# A minibinder against a Maf-like protein

The target is a Maf-like protein, or possibly one domain of it.

Target sequence: MRITICSSAFFAKETYEIKQKLEEEGHDVSVYPQEIKINGKIIHTTDYYKMRKYNLTDDLLKIKTMLINKHIEKIRNSDAILVLNLDKDGKKGYIGGNTFLEMGIAYHLNKKIFLWKKPSESLPYYEEIIALNPIIINENIEEIR

Its site combines a helical stretch, carrying Asp47, Lys50, Met51, Lys53 and Tyr54, with Asn55 in the following loop and a nearby strand holding Lys41 to Ile43. An 84-residue helical minibinder meets this surface mainly through its second and third helices.

Starting binder: QSVIERVRGNPRAKAAVAYFVKQPKEAFDRFMAVLRELDATVDPYERLQNAGKLTPADEKRLLELAEGYIAQMEKLEAANRRAQ

Here is the predicted structure of the unmutated complex.
Amino acid sequence: MRITICSSAFFAKETYEIKQKLEEEGHDVSVYPQEIKINGKIIHTTDYYKMRKYNLTDDLLKIKTMLINKHIEKIRNSDAILVLNLDKDGKKGYIGGNTFLEMGIAYHLNKKIFLWKKPSESLPYYEEIIALNPIIINENIEEIR
Amino acid sequence: QSVIERVRGNPRAKAAVAYFVKQPKEAFDRFMAVLRELDATVDPYERLQNAGKLTPADEKRLLELAEGYIAQMEKLEAANRRAQ
């Protein structure tokens, strides 16, 4: 199955570990880009996000649009997405605004939506998240088929 | 305005990002090394804030550490401008 992983950049290590496990199961896995080009320089995306924490220059804003478009294309070319909703900031099964947007895109494109685990009922947009008909895999990648 | 927002919104750091994003890779990389250290310094204070455990002493300490990194960014900019 062709799978795009949607997760917070905070979970980059776990995303890579799960990507490898899914590939061992025979899936074709896409993740958010690891490198980007800014003013002729190739940099790691974590550096891009660090710069954004301190400034939103015009150059950095244009990069965000490009990254969104590239990620949409990865979702379009997939059979499903896997949302890695790990625990963050005291919330179980955390889903941030960017990940929720990607779930909406996958839903619109008629892609299957897998959730790593049950999202907390206290999350913003909990009802909307459930309304997107996600398949909760309870941390078991064998449920992805 | 929280201390985390004051550090991340600091106009001197903001100006340094805007300058160095346009510089050649060598100068950009030297700046990014300092920015990474600042960000790594801020992260544990942000975790304390999120847990409701950030004290006034923590805030004072973070502002002192951040000032050091921001001054270092300004020194890098001045040196890079002299080399041009």

All structures and outcomes here come from a prediction model, so they may differ from what an experiment would measure. Each step makes one swap in the current lead, the best design so far.

## The faces of helices 2 and 3

The first step is K14A. The binder's Lys14, in helix 2, rests against the target's Asn55 and makes a backbone hydrogen bond to it. Compared with the current lead, the binder carrying K14A shows a large loss of predicted affinity. The model cannot place it reliably. Alanine retains the backbone, so the missing side-chain packing is the likelier cause.

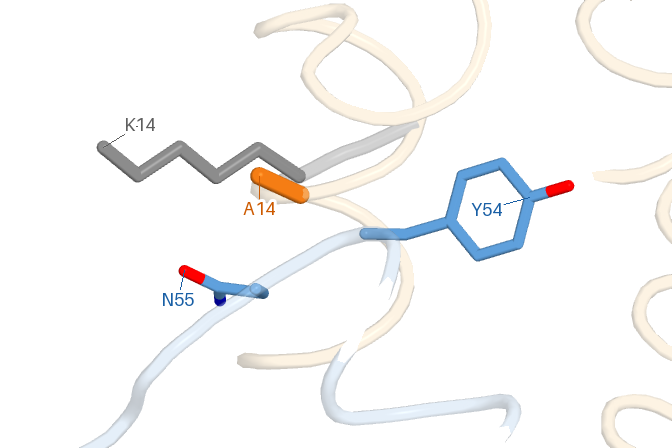
K14A superposed on the lead's pose near Tyr54 and Asn55, with the old side chain gray, the new one orange and target residues blue. The close-ups each come from a single predicted structure, whose polar contacts are dashed; the discussion ignores those that don't recur across predictions.

Next comes D39F in helix 3, where the binder's Asp39 forms salt bridges with the target's Lys50 and Lys53. With this swap, the binder is expected to bind less strongly. Phenylalanine lies against Lys50, Met51 and Tyr54, and the binder's Asp43 gains a bridge to Lys50, but its Val17, Leu35 and Arg36 each lose some packing. The ring apparently sacrifices charge pairing and disturbs its neighbours.

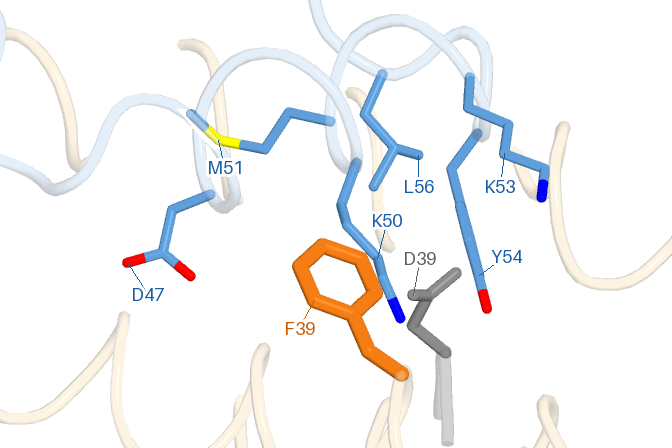
D39F beside the target's Lys50, Met51, Lys53 and Tyr54.

V17T changes a helix 2 valine that sits against the target's Met51 and Asn55. For this variant, predicted affinity stays about level, and the lead is retained. Threonine keeps the Met51 contact, though not the one with Asn55. Its similar size and branched shape probably make it an adequate substitute.

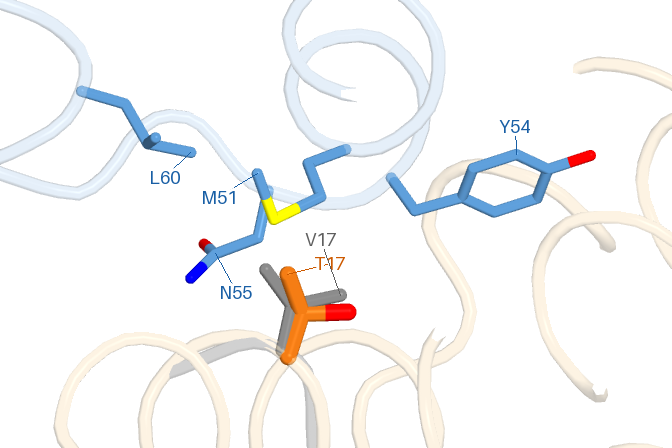
V17T with the target's Met51, Tyr54, Asn55 and Leu60.

A18S alters the next binder residue, an alanine that only grazes the target's Asn55 and Thr57. The model says the swap weakens the interface. Serine forms a hydrogen bond to Asn55, while the binder's Lys25 loses its packing on the target's Lys41. A new hydrogen bond may not repay the cost of taking polar groups out of water.

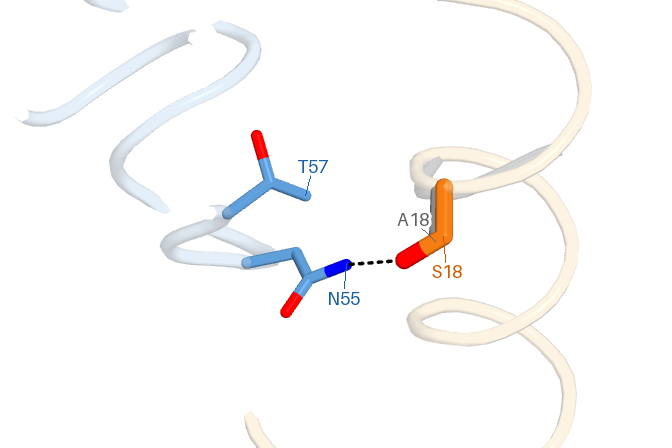
A18S next to the target's Asn55 and Thr57.

M32F replaces the helix 3 methionine that lies across the target's Asp47 and Met51. Relative to the current lead, it makes the modelled interaction much weaker. No dependable binding arrangement emerges. A flexible methionine can follow an uneven surface where a rigid ring may not fit.

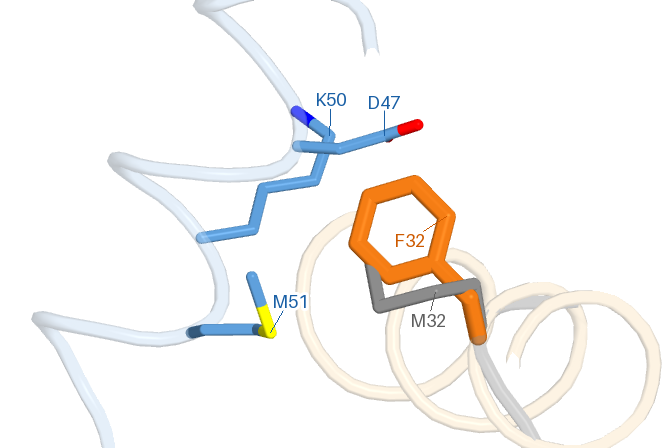
M32F overlaid on the lead's pose, with the target's Asp47, Lys50 and Met51.

One helical turn along, R36Q replaces an arginine that forms a salt bridge with the target's Asp47 and leans on Lys50. The variant shows essentially no change in predicted affinity, so the lead stands. Glutamine hydrogen-bonds to Asp47, suggesting that a neutral polar partner is sufficient here.

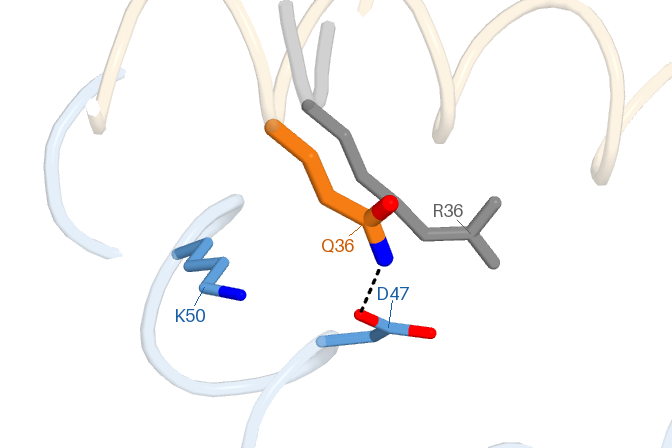
R36Q facing the target's Asp47 and Lys50.

## The patch around Met51 and Tyr54

The binder's Leu35, in helix 3, nestles among the target's Lys50, Met51 and Tyr54, and the next step is L35Y. So edited, the binder is predicted to bind far less strongly. Its position on the target becomes uncertain. Tyrosine adds both bulk and a hydroxyl, and either could be hard to accommodate.

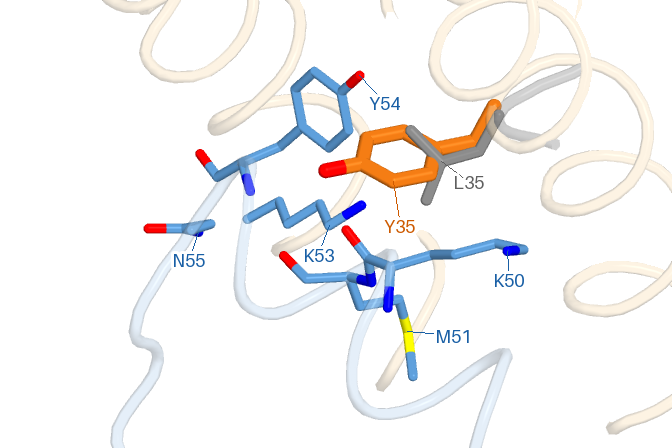
L35Y superposed on the lead's pose, near the target's Lys50, Met51 and Tyr54.

L35F puts a ring without the hydroxyl against the same three residues. Computed affinity falls sharply relative to the current lead. Again there is no reliable pose, which points to the ring's size or flatness as a problem in its own right.

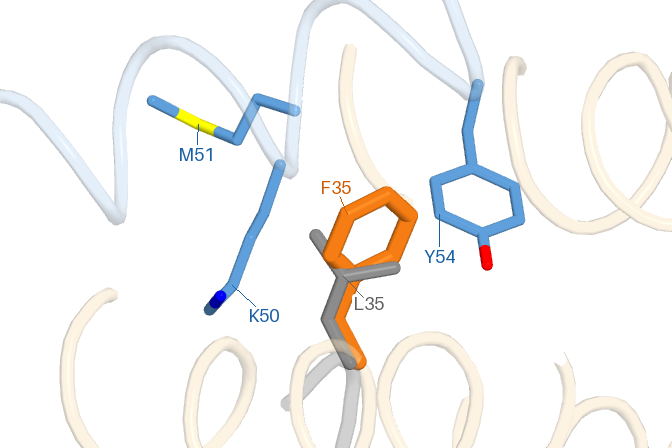
L35F overlaid on the lead's pose, among the target's Lys50, Met51 and Tyr54.

L35K exchanges that leucine for a flexible, charged chain. According to the model, this greatly weakens the interface. The complex is poorly defined, plausibly because a positive charge enters a nonpolar contact beside the target's Lys50. Together, these swaps suggest that position 35 needs both leucine's compact shape and its hydrophobicity.

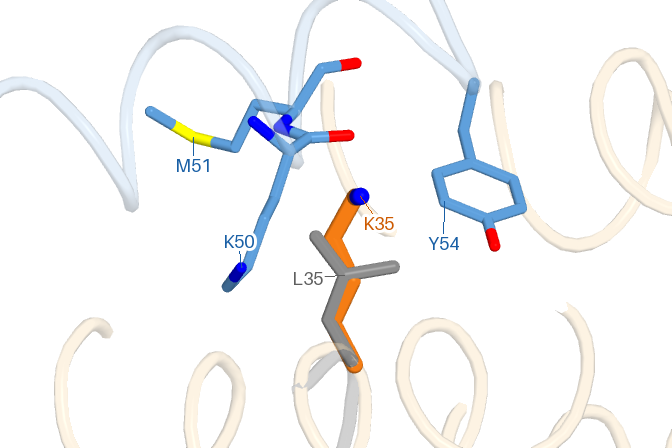
L35K placed on the lead's pose, with the target's Lys50, Met51 and Tyr54.

V17Q returns to the binder's valine against the target's Met51 and Asn55. The swap makes the predicted interaction much weaker. The model finds no convincing placement. Since threonine is tolerated, the trouble is probably glutamine's length and larger polar group in a space suited to a short, branched residue.

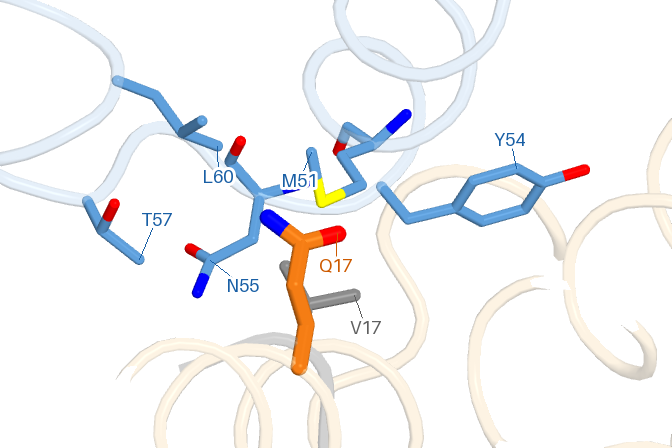
V17Q superposed on the lead's pose, near the target's Met51, Tyr54 and Asn55.

D39W revisits the binder's aspartate paired with the target's Lys50 and Lys53. This binder shows a large loss of predicted affinity against the current lead. Its docking is uncertain. Like phenylalanine, tryptophan removes the negative charge, and its greater bulk may explain the heavier penalty.

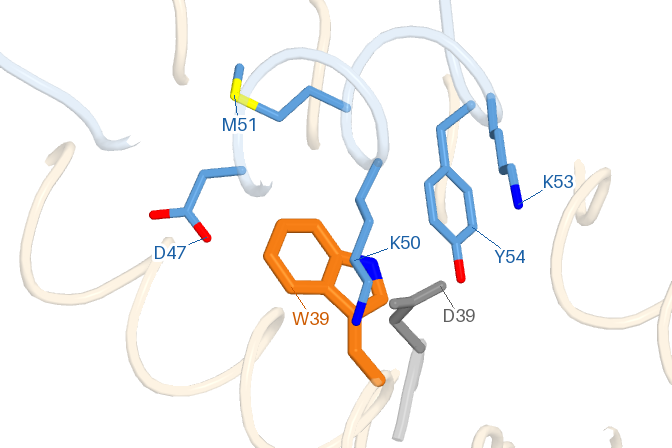
D39W beside the target's Lys50, Met51, Lys53 and Tyr54.

## The flanks at Lys53 and Lys41

R8I changes the binder's Arg8, in helix 1, which lies against the target's Lys53 and Tyr54 despite sharing the lysine's positive charge. With isoleucine here, the binder is expected to bind far less strongly. No trustworthy pose remains. Any relief from repulsion seems to be outweighed by losing arginine's reach or its flat, polar tip.

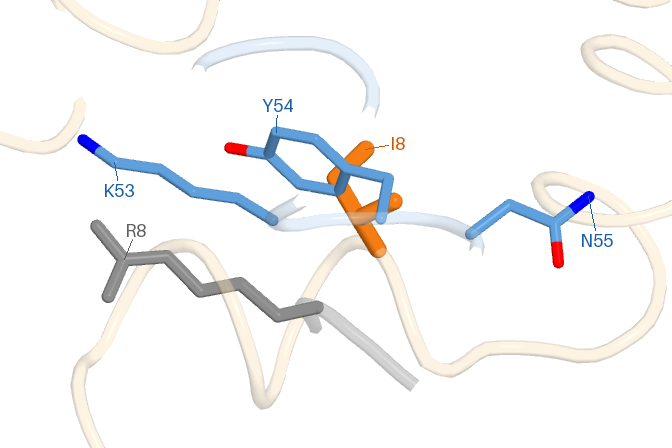
R8I overlaid on the lead's pose, with the target's Lys53, Tyr54 and Asn55.

On the other flank, F28R replaces a helix 3 phenylalanine touching the target's Lys41, Ile43 and Met51. Predicted affinity stays roughly level, and the swap is not kept. Arginine still packs against Lys41 and Ile43 and adds a hydrogen bond to the backbone of Ile42. The binder's Lys14 gains a bond to the backbone of Tyr54 and its Val21 reaches Met51, but Val21 and Gln23 lose their backbone hydrogen bonds to the target. Gains and losses appear to cancel.

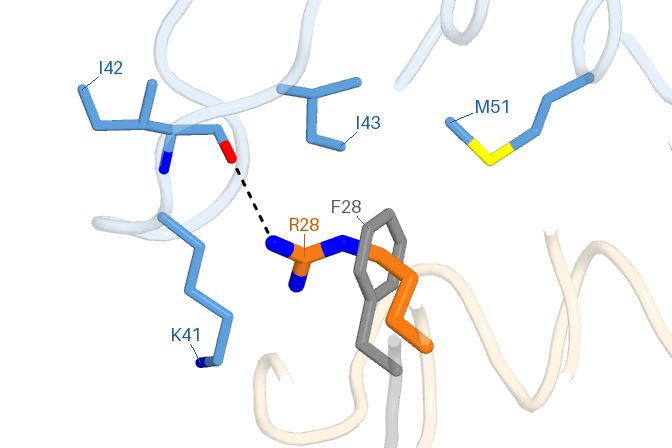
F28R with the target's Lys41, Ile42, Ile43 and Met51.

R8M offers a long, uncharged chain in place of the arginine against the target's Lys53 and Tyr54. The model says this severely weakens the interface. Once more the binder has no clear placement. With both hydrophobic replacements faring poorly, arginine's guanidinium group probably matters, perhaps through contact with the tyrosine ring.

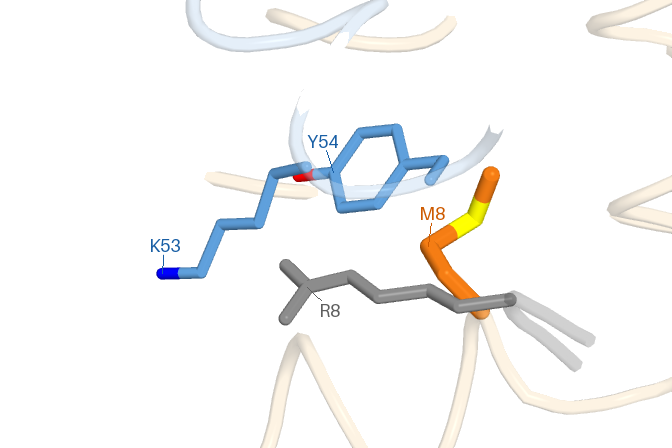
R8M near the target's Lys53 and Tyr54.

## The binder's framework and the strand edge

N10Q lengthens a binder loop residue that has no persistent contact with the target. Relative to the current lead, it makes the predicted interaction stronger, and the variant becomes the new lead. Gln10 also stays clear of the target. However, the binder's Lys14 gains a hydrogen bond to the backbone of Tyr54, while its Val21 packs against the target's Asp59 and its Lys22 forms a salt bridge there. The effect looks indirect, possibly a shift in how the loop positions helix 2.

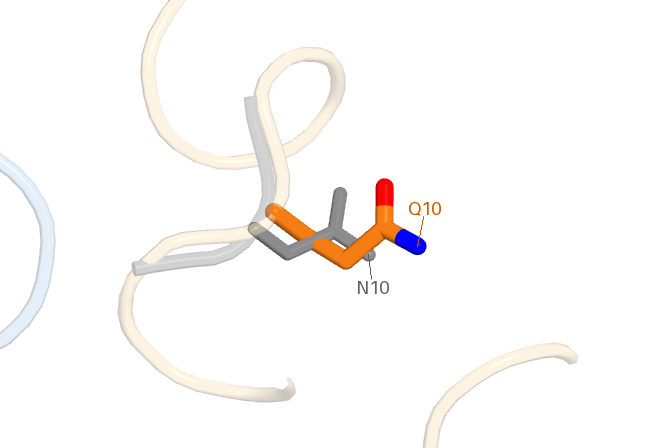
N10Q, with no target residue close enough to be drawn.

E77Q, made with N10Q in place, removes a charge from helix 4 at a position without lasting target contacts. The variant shows about the same predicted affinity, so the swap is left behind. Glutamine makes no steady contact either, consistent with a position outside the interface.

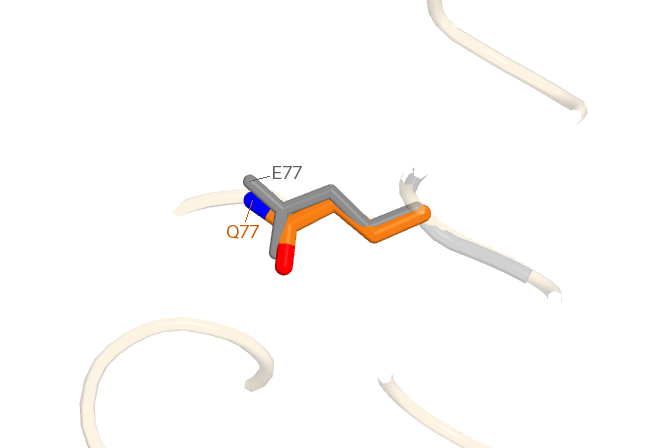
E77Q, with no target residue near enough to appear.

F28L, also on the N10Q lead, shrinks the phenylalanine that meets the target's Lys41, Ile43 and Met51. With this swap the binder is expected to bind more strongly, and it becomes the lead. Leucine touches only Lys41, while the binder's Lys25 gains a hydrogen bond to the backbone of Ile42. The smaller side chain may let helix 3 settle against the strand. As arginine is also tolerated on the earlier lead, an aromatic ring seems unnecessary here.

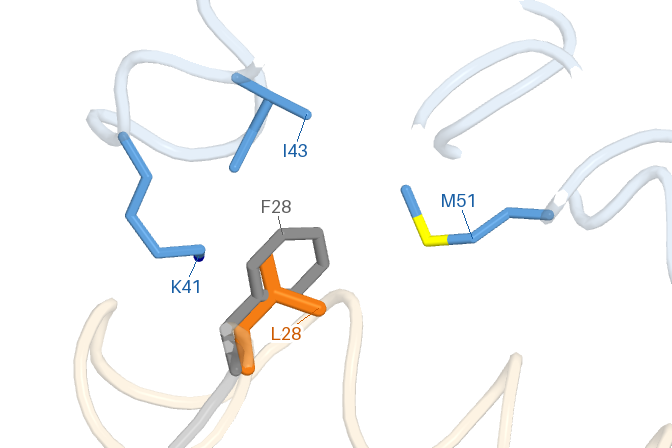
F28L with the target's Lys41, Ile43 and Met51.

## The interface as a whole

The best design carries N10Q and F28L, and its predicted binding is far better than the starting design's.

Final binder: QSVIERVRGQPRAKAAVAYFVKQPKEALDRFMAVLRELDATVDPYERLQNAGKLTPADEKRLLELAEGYIAQMEKLEAANRRAQ

Its interface is modelled with confidence and also includes the binder's Val21 against the target's Leu60 and its Asn50 hydrogen-bonded to the target's Asp89.

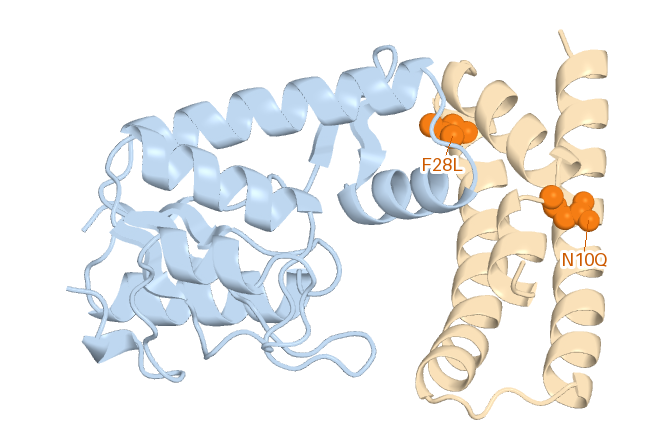
The final complex, with the target pale blue, the binder pale orange and the changed side chains as orange spheres.

The predictions favor closely fitting nonpolar side chains around the target's Met51: leucine at binder position 35, flexible methionine at 32, and valine, or the similarly shaped threonine, at 17. Around these, they favor Arg8 against the target's Tyr54, Lys14 and a small Ala18 beside Asn55, aspartate at 39 for the target's lysines, and arginine or glutamine at 36 for Asp47. Leucine at 28 suits the strand edge, and glutamine at 10 appears to help from outside the interface.

The swaps to avoid, on these predictions, are aromatic rings at 32, 35 and 39, long polar chains at 17 and 35, serine at 18, truncation of Lys14, and hydrophobic replacements for Arg8.